Designing an antibody Fv against an RNase H type-1 domain-containing protein

The target is an RNase H type-1 domain-containing protein from Candidatus Cloacimonadota: MNNNTYDIFFDGASRGNPGPSGAGAIVIHNGKPYLILSKYIGITTNNVAEYTALKEILLKLEPIIKDKKDIGLIIKCDSELVSKQLTGVYKIKNERLKYLAKGILKTLKRYGNWSITHIPREMNQIADSLATSAIKNALIALKTK

The starting binder has heavy (HC) and light (LC) chains, each numbered sequentially: VH: QVQLQQSGPGLVKPSGTLSLTCAVSGAYITYEDILSWVRQSPGRGLEWIGGIYMLILTKYSPSLKSRVTMSVDQPKNQFSLHLTSVTAADTAVYYCARKEYYTSYWGQGTLVTVSS VL: DIQLTQSPSSLSVSVGDRVTITCRASQAISDDFAWYQQKPGKAPKLLLYAVDKLASGVPSRFSGSGSGTDFTLTISSLQPEDFATYYCQHSDRLTFFGGGTKVEIK

The two are predicted to dock like this:
């Protein structure tokens, strides 16, 4: 095991596009769960939810990682579009996504190295479940008010 | 070379518990694996029983959910299936499987017969 | 729940024939779609994944296509070792198998 690496899985979910949306992510370190994100993010689009999930888990990780230049991030998602936009293969034309991507890339530059790869949706089920659970829990709470 | 070796009893009494273990050799079980059990009978074909994702998320077939438990023993490099309250309808060949991205490995199969 | 309906349930063919097997989903599904081959007494073997990608060691006479609800496995020129039962699978959040298609010698 490489003690200097963190694996980050992220996903966004939306009921409708736009619609009620959630951000989900899990960080694995030394082969074990390290951090999770499960957050309702309001009414937005699928792609905004995906980018927000990565932004938010990186914000959660930031105060915990001391020597970022010694740390590598291995980032995985099930969106080919998002992975290719963040690696510069696809241009980002949407202004909201461009803003989110710029902030993410600025944060990633602080680390020793990083990668983002596309994985099958079947392999991203934890992040998906965290995103969809956030929506379900938020909608239940709104109904009981 | 990655191999999956199944073990467990082939005969189970009605209302008893079916218990099977799948030992993995040639590779370590990691959080990147999907670990699953599938069964096959003449009248029902291939039926997914459940899967363990990233060593922490477990999903079961809706039809078996109330009776099935799956687990991983990562130090022993093994994963297991338990199905309770069995009847003759649970007689089948049981397979374990391990999926890593685009490669799938299967155990040899275990015929489990539910009979008095 | 997603149901996968394969057709035909069986077919009798000769070596060299072009074989087409279809799988229809009860609703539109993702490209987490696979085909398996199974011979008597053996575990299923992965044939195609992601709709149209060949698994390691699978000959190029096998091909896949489809999207949405309709998916197809094609064997361009059947060989003696291809007599088997073929299953489709969808494996997004839960896993579902088709009922199988038995390919038999005529």
């Amino acid at each position: 095991m490489n003690n200097n690496t963190y694996d980050i899985f992220f996903d966004g979910a939306s009921r409708g596009n736009p619609g009620p949306s959630g951000a989900g992510a899990i960080v694995i370190h030394n082969g074990k769960p390290y951090l999770i994100l499960s957050k309702y993010i309001g009414i937005t689009t699928n792609n905004v939810a995906e980018y927000t999930a990565l932004k938010e888990i990186l914000l959660k990780l930031e105060p915990i990682i001391k020597d970022k230049k010694d740390i590598g991030l291995i980032i995985k998602c099930d969106s080919e579009l998002v992975s290719k936009q963040l690696t510069g293969v696809y241009k980002i034309k949407n202004e909201r996504l461009k803003y989110l991507a710029k902030g993410i890339l600025k944060t990633l530059k602080r680390y020793g190295n990083w990668s983002i790869t596309h994985i099958p949706r079947e392999m991203n089920q934890i992040a998906d479940s965290l995103a969809t659970s956030a929506i379900k829990n938020a909608l239940i709470a709104l109904k009981t008010k | 070379q990655v191999q999956l070796q199944q073990s467990g009893p082939g005969l189970v009494k009605p209302s008893g518990t079916l218990s099977l273990t799948c030992a993995v050799s040639g590779a370590y079980i990691t959080y990147e694996d999907i670990l699953s059990w599938v069964r096959q009978s003449p009248g029902r074909g291939l039926e997914w029983i459940g899967g363990i994702y990233m060593l922490i998320l477990t999903k079961y077939s809706p039809s078996l959910k109330s009776r099935v438990t799956m687990s991983v023993d990562q130090p022993k490099n093994q994963f297991s299936l338990h199905l309770t309250s069995v009847t003759a309808a649970d007689t089948a060949v049981y397979y374990c499987a391990r999926k890593e991205y685009y490669t799938s490995y299967w155990g040899q199969g275990t015929l489990v017969t539910v009979s008095s | 729940d997603i149901q996968l309906t394969q057709s035909p349930s069986s077919l009798s063919v000769s070596v060299g024939d072009r074989v087409t097997i279809t799988c229809r989903a009860s609703q539109a599904i993702s490209d987490d779609f696979a085909w398996y081959q199974q011979k008597p007494g053996k575990a299923p073997k992965l044939l195609l994944y992601a709709v149209d990608k060949l698994a390691s060691g699978v000959p190029s006479r096998f091909s896949g296509s489809g999207s949405g609800t309709d998916f197809t496995l094609t064997i361009s020129s059947l060989q003696p070792e291809d007599f088997a039962t073929y299953y489709c699978q969808h494996s997004d959040r839960l896993t579902f198998f088709g009922g199988g298609t038995k390919v038999e010698i005529k």

All structures and binding effects here are computed estimates that await experimental confirmation.

1. Does predicted binding go down after HC K99V and LC R93L? Yes, it falls sharply. In the starting design, HC K99 forms a salt bridge with target E122, while LC R93 pairs with target D128 and makes a backbone hydrogen bond to target Q125. The candidate cannot be placed reliably, so its contacts are unknown, but removing both positive charges plausibly leaves the two acids without their partners. The starting design remains the current lead.

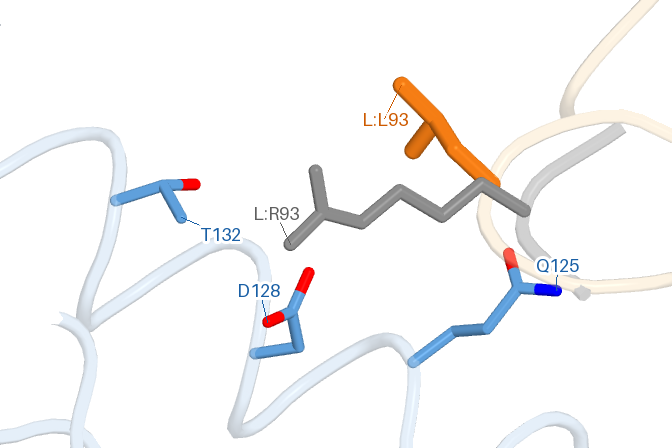
LC R93L is shown with the old side chain in gray, the new one in orange, and target Q125, D128 and T132 in blue. The close-ups each come from a single predicted structure, whose polar contacts are dashed; the text follows the consensus of the predictions, so the two can differ.

2. True or false: a candidate with HC D33V and HC K59R would outperform the current lead. True, it is predicted to bind better. HC K59 hydrogen-bonds to target Q125, and the longer arginine bonds to both Q125 and S129. HC V33 grazes target M123, where the aspartate had no stable contact. Elsewhere, target R121 switches its salt bridge from LC D92 to LC D31, and HC Y102 leaves target P120. Either substitution could supply the gain, and both are carried forward.

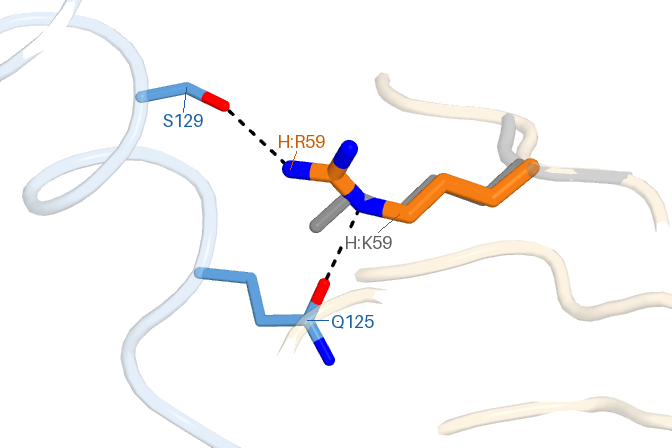
HC K59R is shown with target Q125 and S129.

3. Are LC S30N and LC R93K tolerated without loss of affinity? Yes, predicted affinity is about unchanged. LC position 30 only brushes target R121 with either side chain. LC K93 gives up the arginine's salt bridge to target D128 and its hydrogen bond and packing with target T132. The contacts do not explain why this costs so little. Neither substitution is kept.

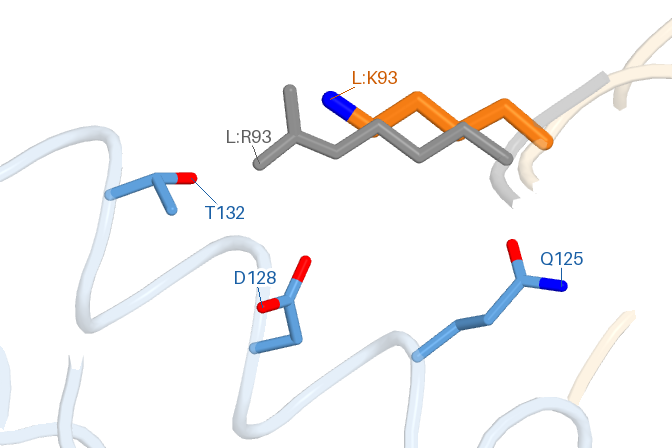
LC R93K is shown with target Q125, D128 and T132.

4. Do HC E32F, HC Y53W and LC S91R lower predicted binding? Yes, they do. HC F32 trades a salt bridge with target K76 for packing against target D7 and F9, which HC Y31 vacates. HC W53 adds a hydrogen bond to the backbone of target E122, and LC R91 replaces a hydrogen bond to that residue with a salt bridge. These gains may be offset by LC D32 now lying near target E122, acid against acid. The current lead stays.

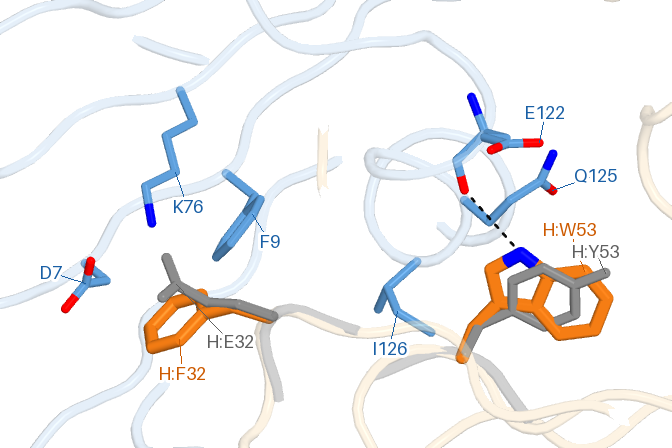
HC E32F and HC Y53W appear with target D7, F9, K76, E122 and Q125.

5. True or false: HC E32I, HC Y53W and HC E100D would beat the current lead. False, modelled binding is far weaker. HC I32 loses the salt bridge to target K76 and makes only glancing contacts, while HC Y31 again leaves target D7 and F9, perhaps leaving that patch poorly covered. HC W53 repeats its backbone hydrogen bond, and the shorter HC D100 loses a faint contact with target M123. All three are dropped.

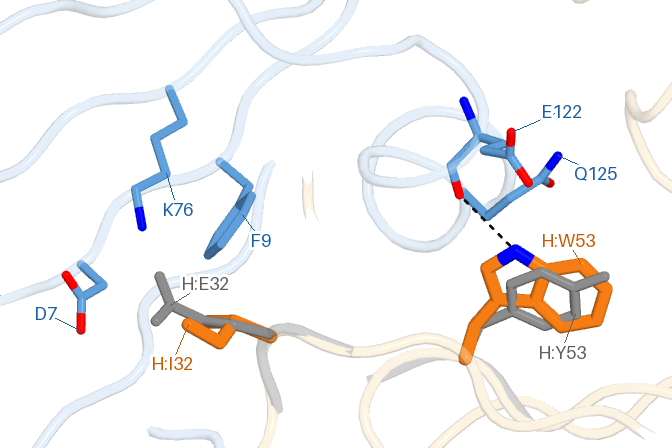
HC Y53W and HC E32I appear with target D7, F9, K76, E122 and Q125.

6. Can the binder take HC Y101L and LC D32Y without losing affinity? No, much of its predicted affinity is lost. HC L101 still lies against target I119 and P120, but lacks the tyrosine's hydrogen bond to target K76 and its contact with target M123. LC Y32 touches target R121 but cannot pair with its charge as aspartate did. Salt bridges from HC E32 and LC D31 also disappear, though LC D92 regains one. The current lead stands.

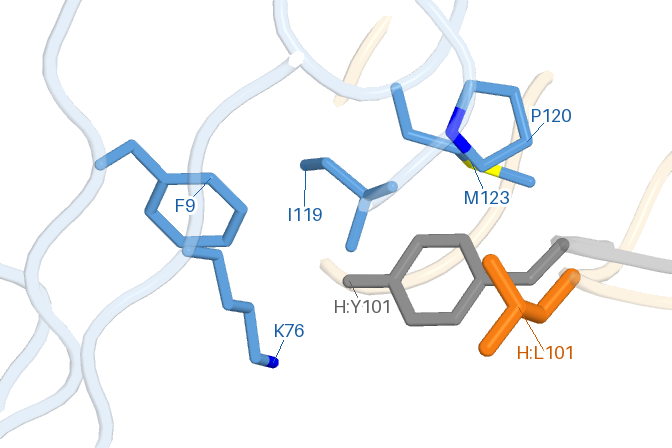
HC Y101L is shown among target F9, K76, I119, P120 and M123.

7. Is binding expected to drop with HC Y102T, LC D32Y and LC T95N? Yes, it drops in the model. LC Y32 exchanges the salt bridge to target R121 for a hydrogen bond to its backbone. HC T102 loses a marginal contact with target H118, and LC position 95 skims target E122 as before. The missing charge pair is the likeliest cause, though it is not tested alone. The candidate is set aside.

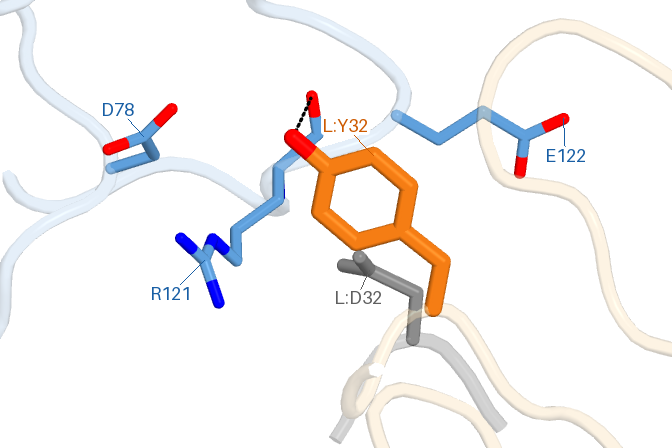
LC D32Y is shown with target D78, R121 and E122.

8. True or false: HC Y31W with HC Y53N would outperform the current lead. False, it is predicted to underperform badly. HC W31 keeps target I28 and G31 but loses the tyrosine's hydrogen bond to target D7 and its packing against D7 and F9. The small HC N53 bonds to the backbone of target E122 but no longer rests on target Q125. Reduced aromatic packing at either site could be responsible, and neither substitution is kept.

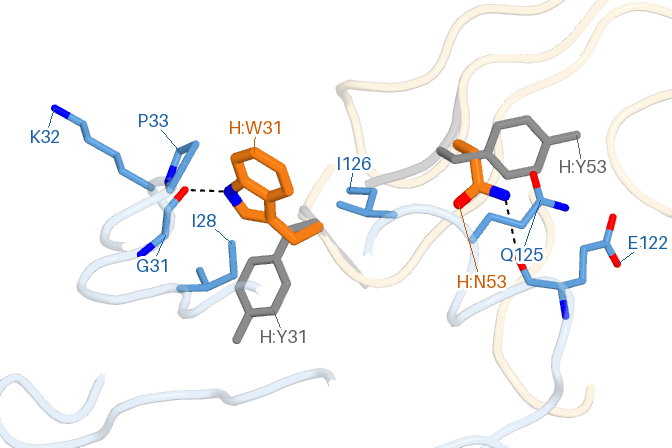
HC Y31W and HC Y53N appear with target I28, G31, E122 and Q125.

9. Are HC K99R and HC Y101N tolerated? No, computed affinity falls steeply. HC R99 preserves the salt bridge to target E122, although its packing shifts to target M123. HC N101 retains only target P120, losing K76, I119 and M123. With the charge pair intact, suspicion falls on the missing ring, though HC R59 also loses its bond to target S129. The current lead is unchanged.

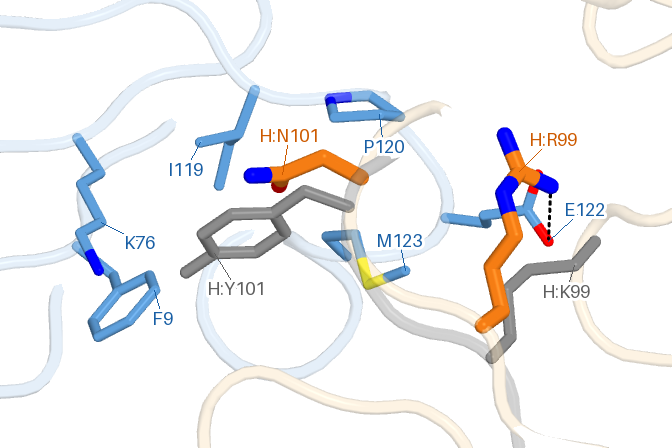
HC Y101N and HC K99R appear with target K76, I119, P120, E122 and M123.

10. Does predicted binding go down after HC Y53W and HC Y101N? Yes, by a wide margin. HC W53 keeps target Q125 and adds its bond to the backbone of target E122, but HC N101 loses the bond to target K76 and scarcely reaches target P120 and M123. A second large loss with this asparagine, now with HC K99 intact, suggests it is too small for the site. Both substitutions are discarded.

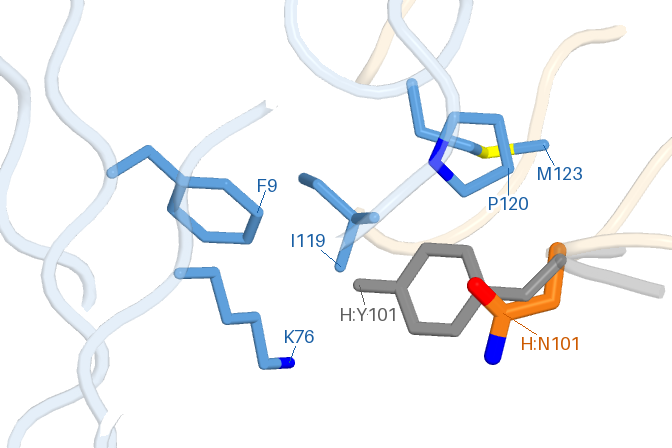
HC Y101N is shown among target F9, K76, I119, P120 and M123.

11. True or false: HC K99T, HC E100T and LC R93K would improve on the current lead. False, predicted binding is much poorer. The short, neutral HC T99 loses both packing and charge pairing with target E122. HC position 100 remains peripheral, and LC K93 holds target D128 but lets go of T132. Since LC R93K was tolerated in candidate 3, HC K99T is the stronger suspect. Nothing is carried forward.

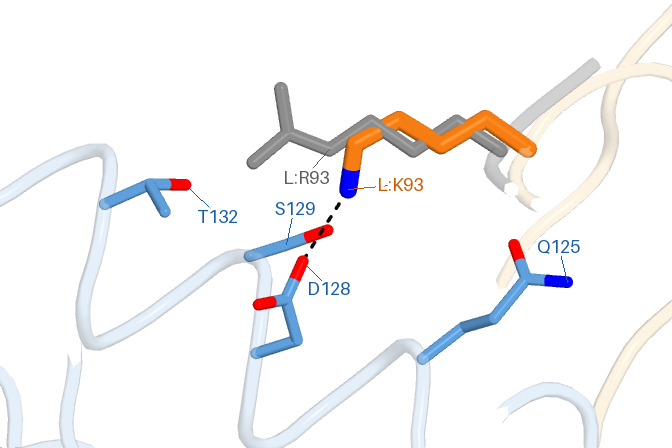
LC R93K is shown with target Q125, D128, S129 and T132.

12. Does affinity survive HC M54F, HC I56T and HC K99F? No, the predicted loss is large. In the current lead, HC M54 sits against target F9 and I126, HC I56 against target P33 and I126, and HC K99 pairs with target E122. The candidate yields no trustworthy binding geometry, so a lost charge pair and a disturbed hydrophobic fit are only inferences. The current lead stays.

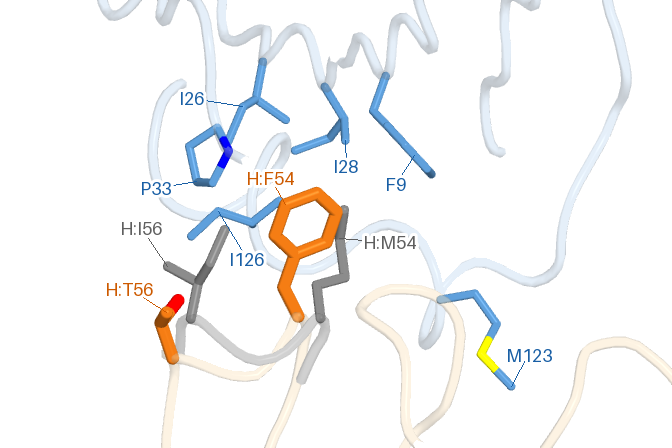
HC M54F and HC I56T appear with target F9, I26, I28, P33 and I126.

13. Do HC E32L, HC I34A and LC S30N lower predicted binding? No, it goes up instead. HC E32 pairs with target K76 but also sits near the acidic target D7. Leucine gives up that salt bridge, removes the likely repulsion and packs against target D7 and F9, while HC Y31 shifts to target K32 and P33. The smaller HC A34 keeps target M123 and releases target E122, which gains a hydrogen bond from HC Y53. LC N30 now rests against target R121. Phenylalanine at HC position 32 packed similarly in a losing candidate with different accompanying substitutions, so leucine cannot take sole credit. All three join the current lead.

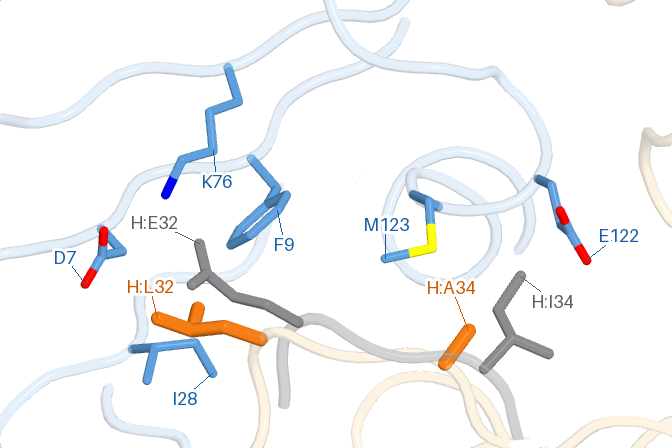
HC E32L and HC I34A appear with target D7, F9, K76, E122 and M123.

14. True or false: HC R59Y with HC Y101F would outperform the current lead. False, it is expected to bind far more weakly. HC F101 retains most of the ring's packing but loses target P120 and has no hydroxyl to bond with target K76. HC Y59 loses the hydrogen bond to target Q125. These losses appear to outweigh a new salt bridge from LC K53 to target E80, and neither substitution is kept.

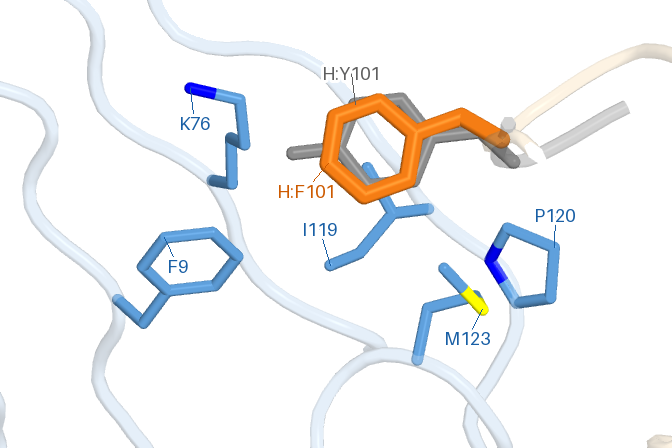
HC Y101F is shown among target F9, K76, I119, P120 and M123.

The best design overall is candidate 13, which carries HC E32L, D33V, I34A and K59R plus LC S30N, and is predicted to bind far better than the start: VH: QVQLQQSGPGLVKPSGTLSLTCAVSGAYITYLVALSWVRQSPGRGLEWIGGIYMLILTRYSPSLKSRVTMSVDQPKNQFSLHLTSVTAADTAVYYCARKEYYTSYWGQGTLVTVSS VL: DIQLTQSPSSLSVSVGDRVTITCRASQAINDDFAWYQQKPGKAPKLLLYAVDKLASGVPSRFSGSGSGTDFTLTISSLQPEDFATYYCQHSDRLTFFGGGTKVEIK

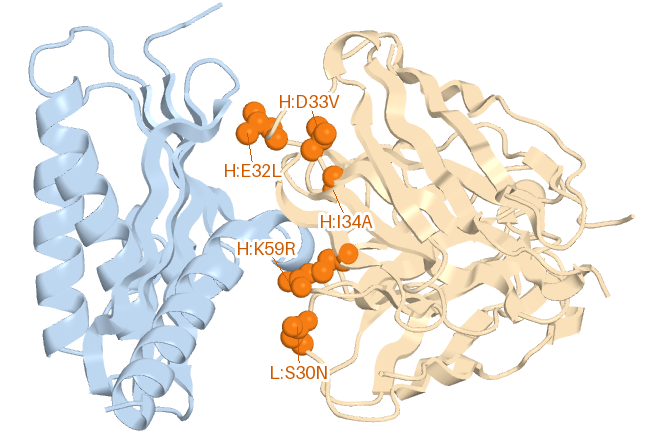
The final complex shows the target in pale blue and the binder in pale orange, with side chains that differ from the start as orange spheres.

The predictions favor a binder that matches this target's charges: lysine at HC 99 for target E122, and aspartates at LC 31 and 32 for target R121. LC R93 pairs with target D128, though lysine seems tolerable there. They also favor tyrosine at HC 101, whose ring covers target I119, P120 and M123 while its hydroxyl reaches target K76, and hydrogen-bonding side chains such as HC Y53 and HC R59 at target E122 and Q125.

Over the nonpolar surface around target F9, I28 and I126, the favored design places HC Y31, L32, M54, I56 and L57, with a small HC A34 beside target M123. Because substitutions always come in groups here, individual preferences remain inferences. Still, the predictions argue against replacing HC K99, HC Y101, HC Y53 or LC D32, since every candidate that does so fares worse, even when the new side chain resembles the old.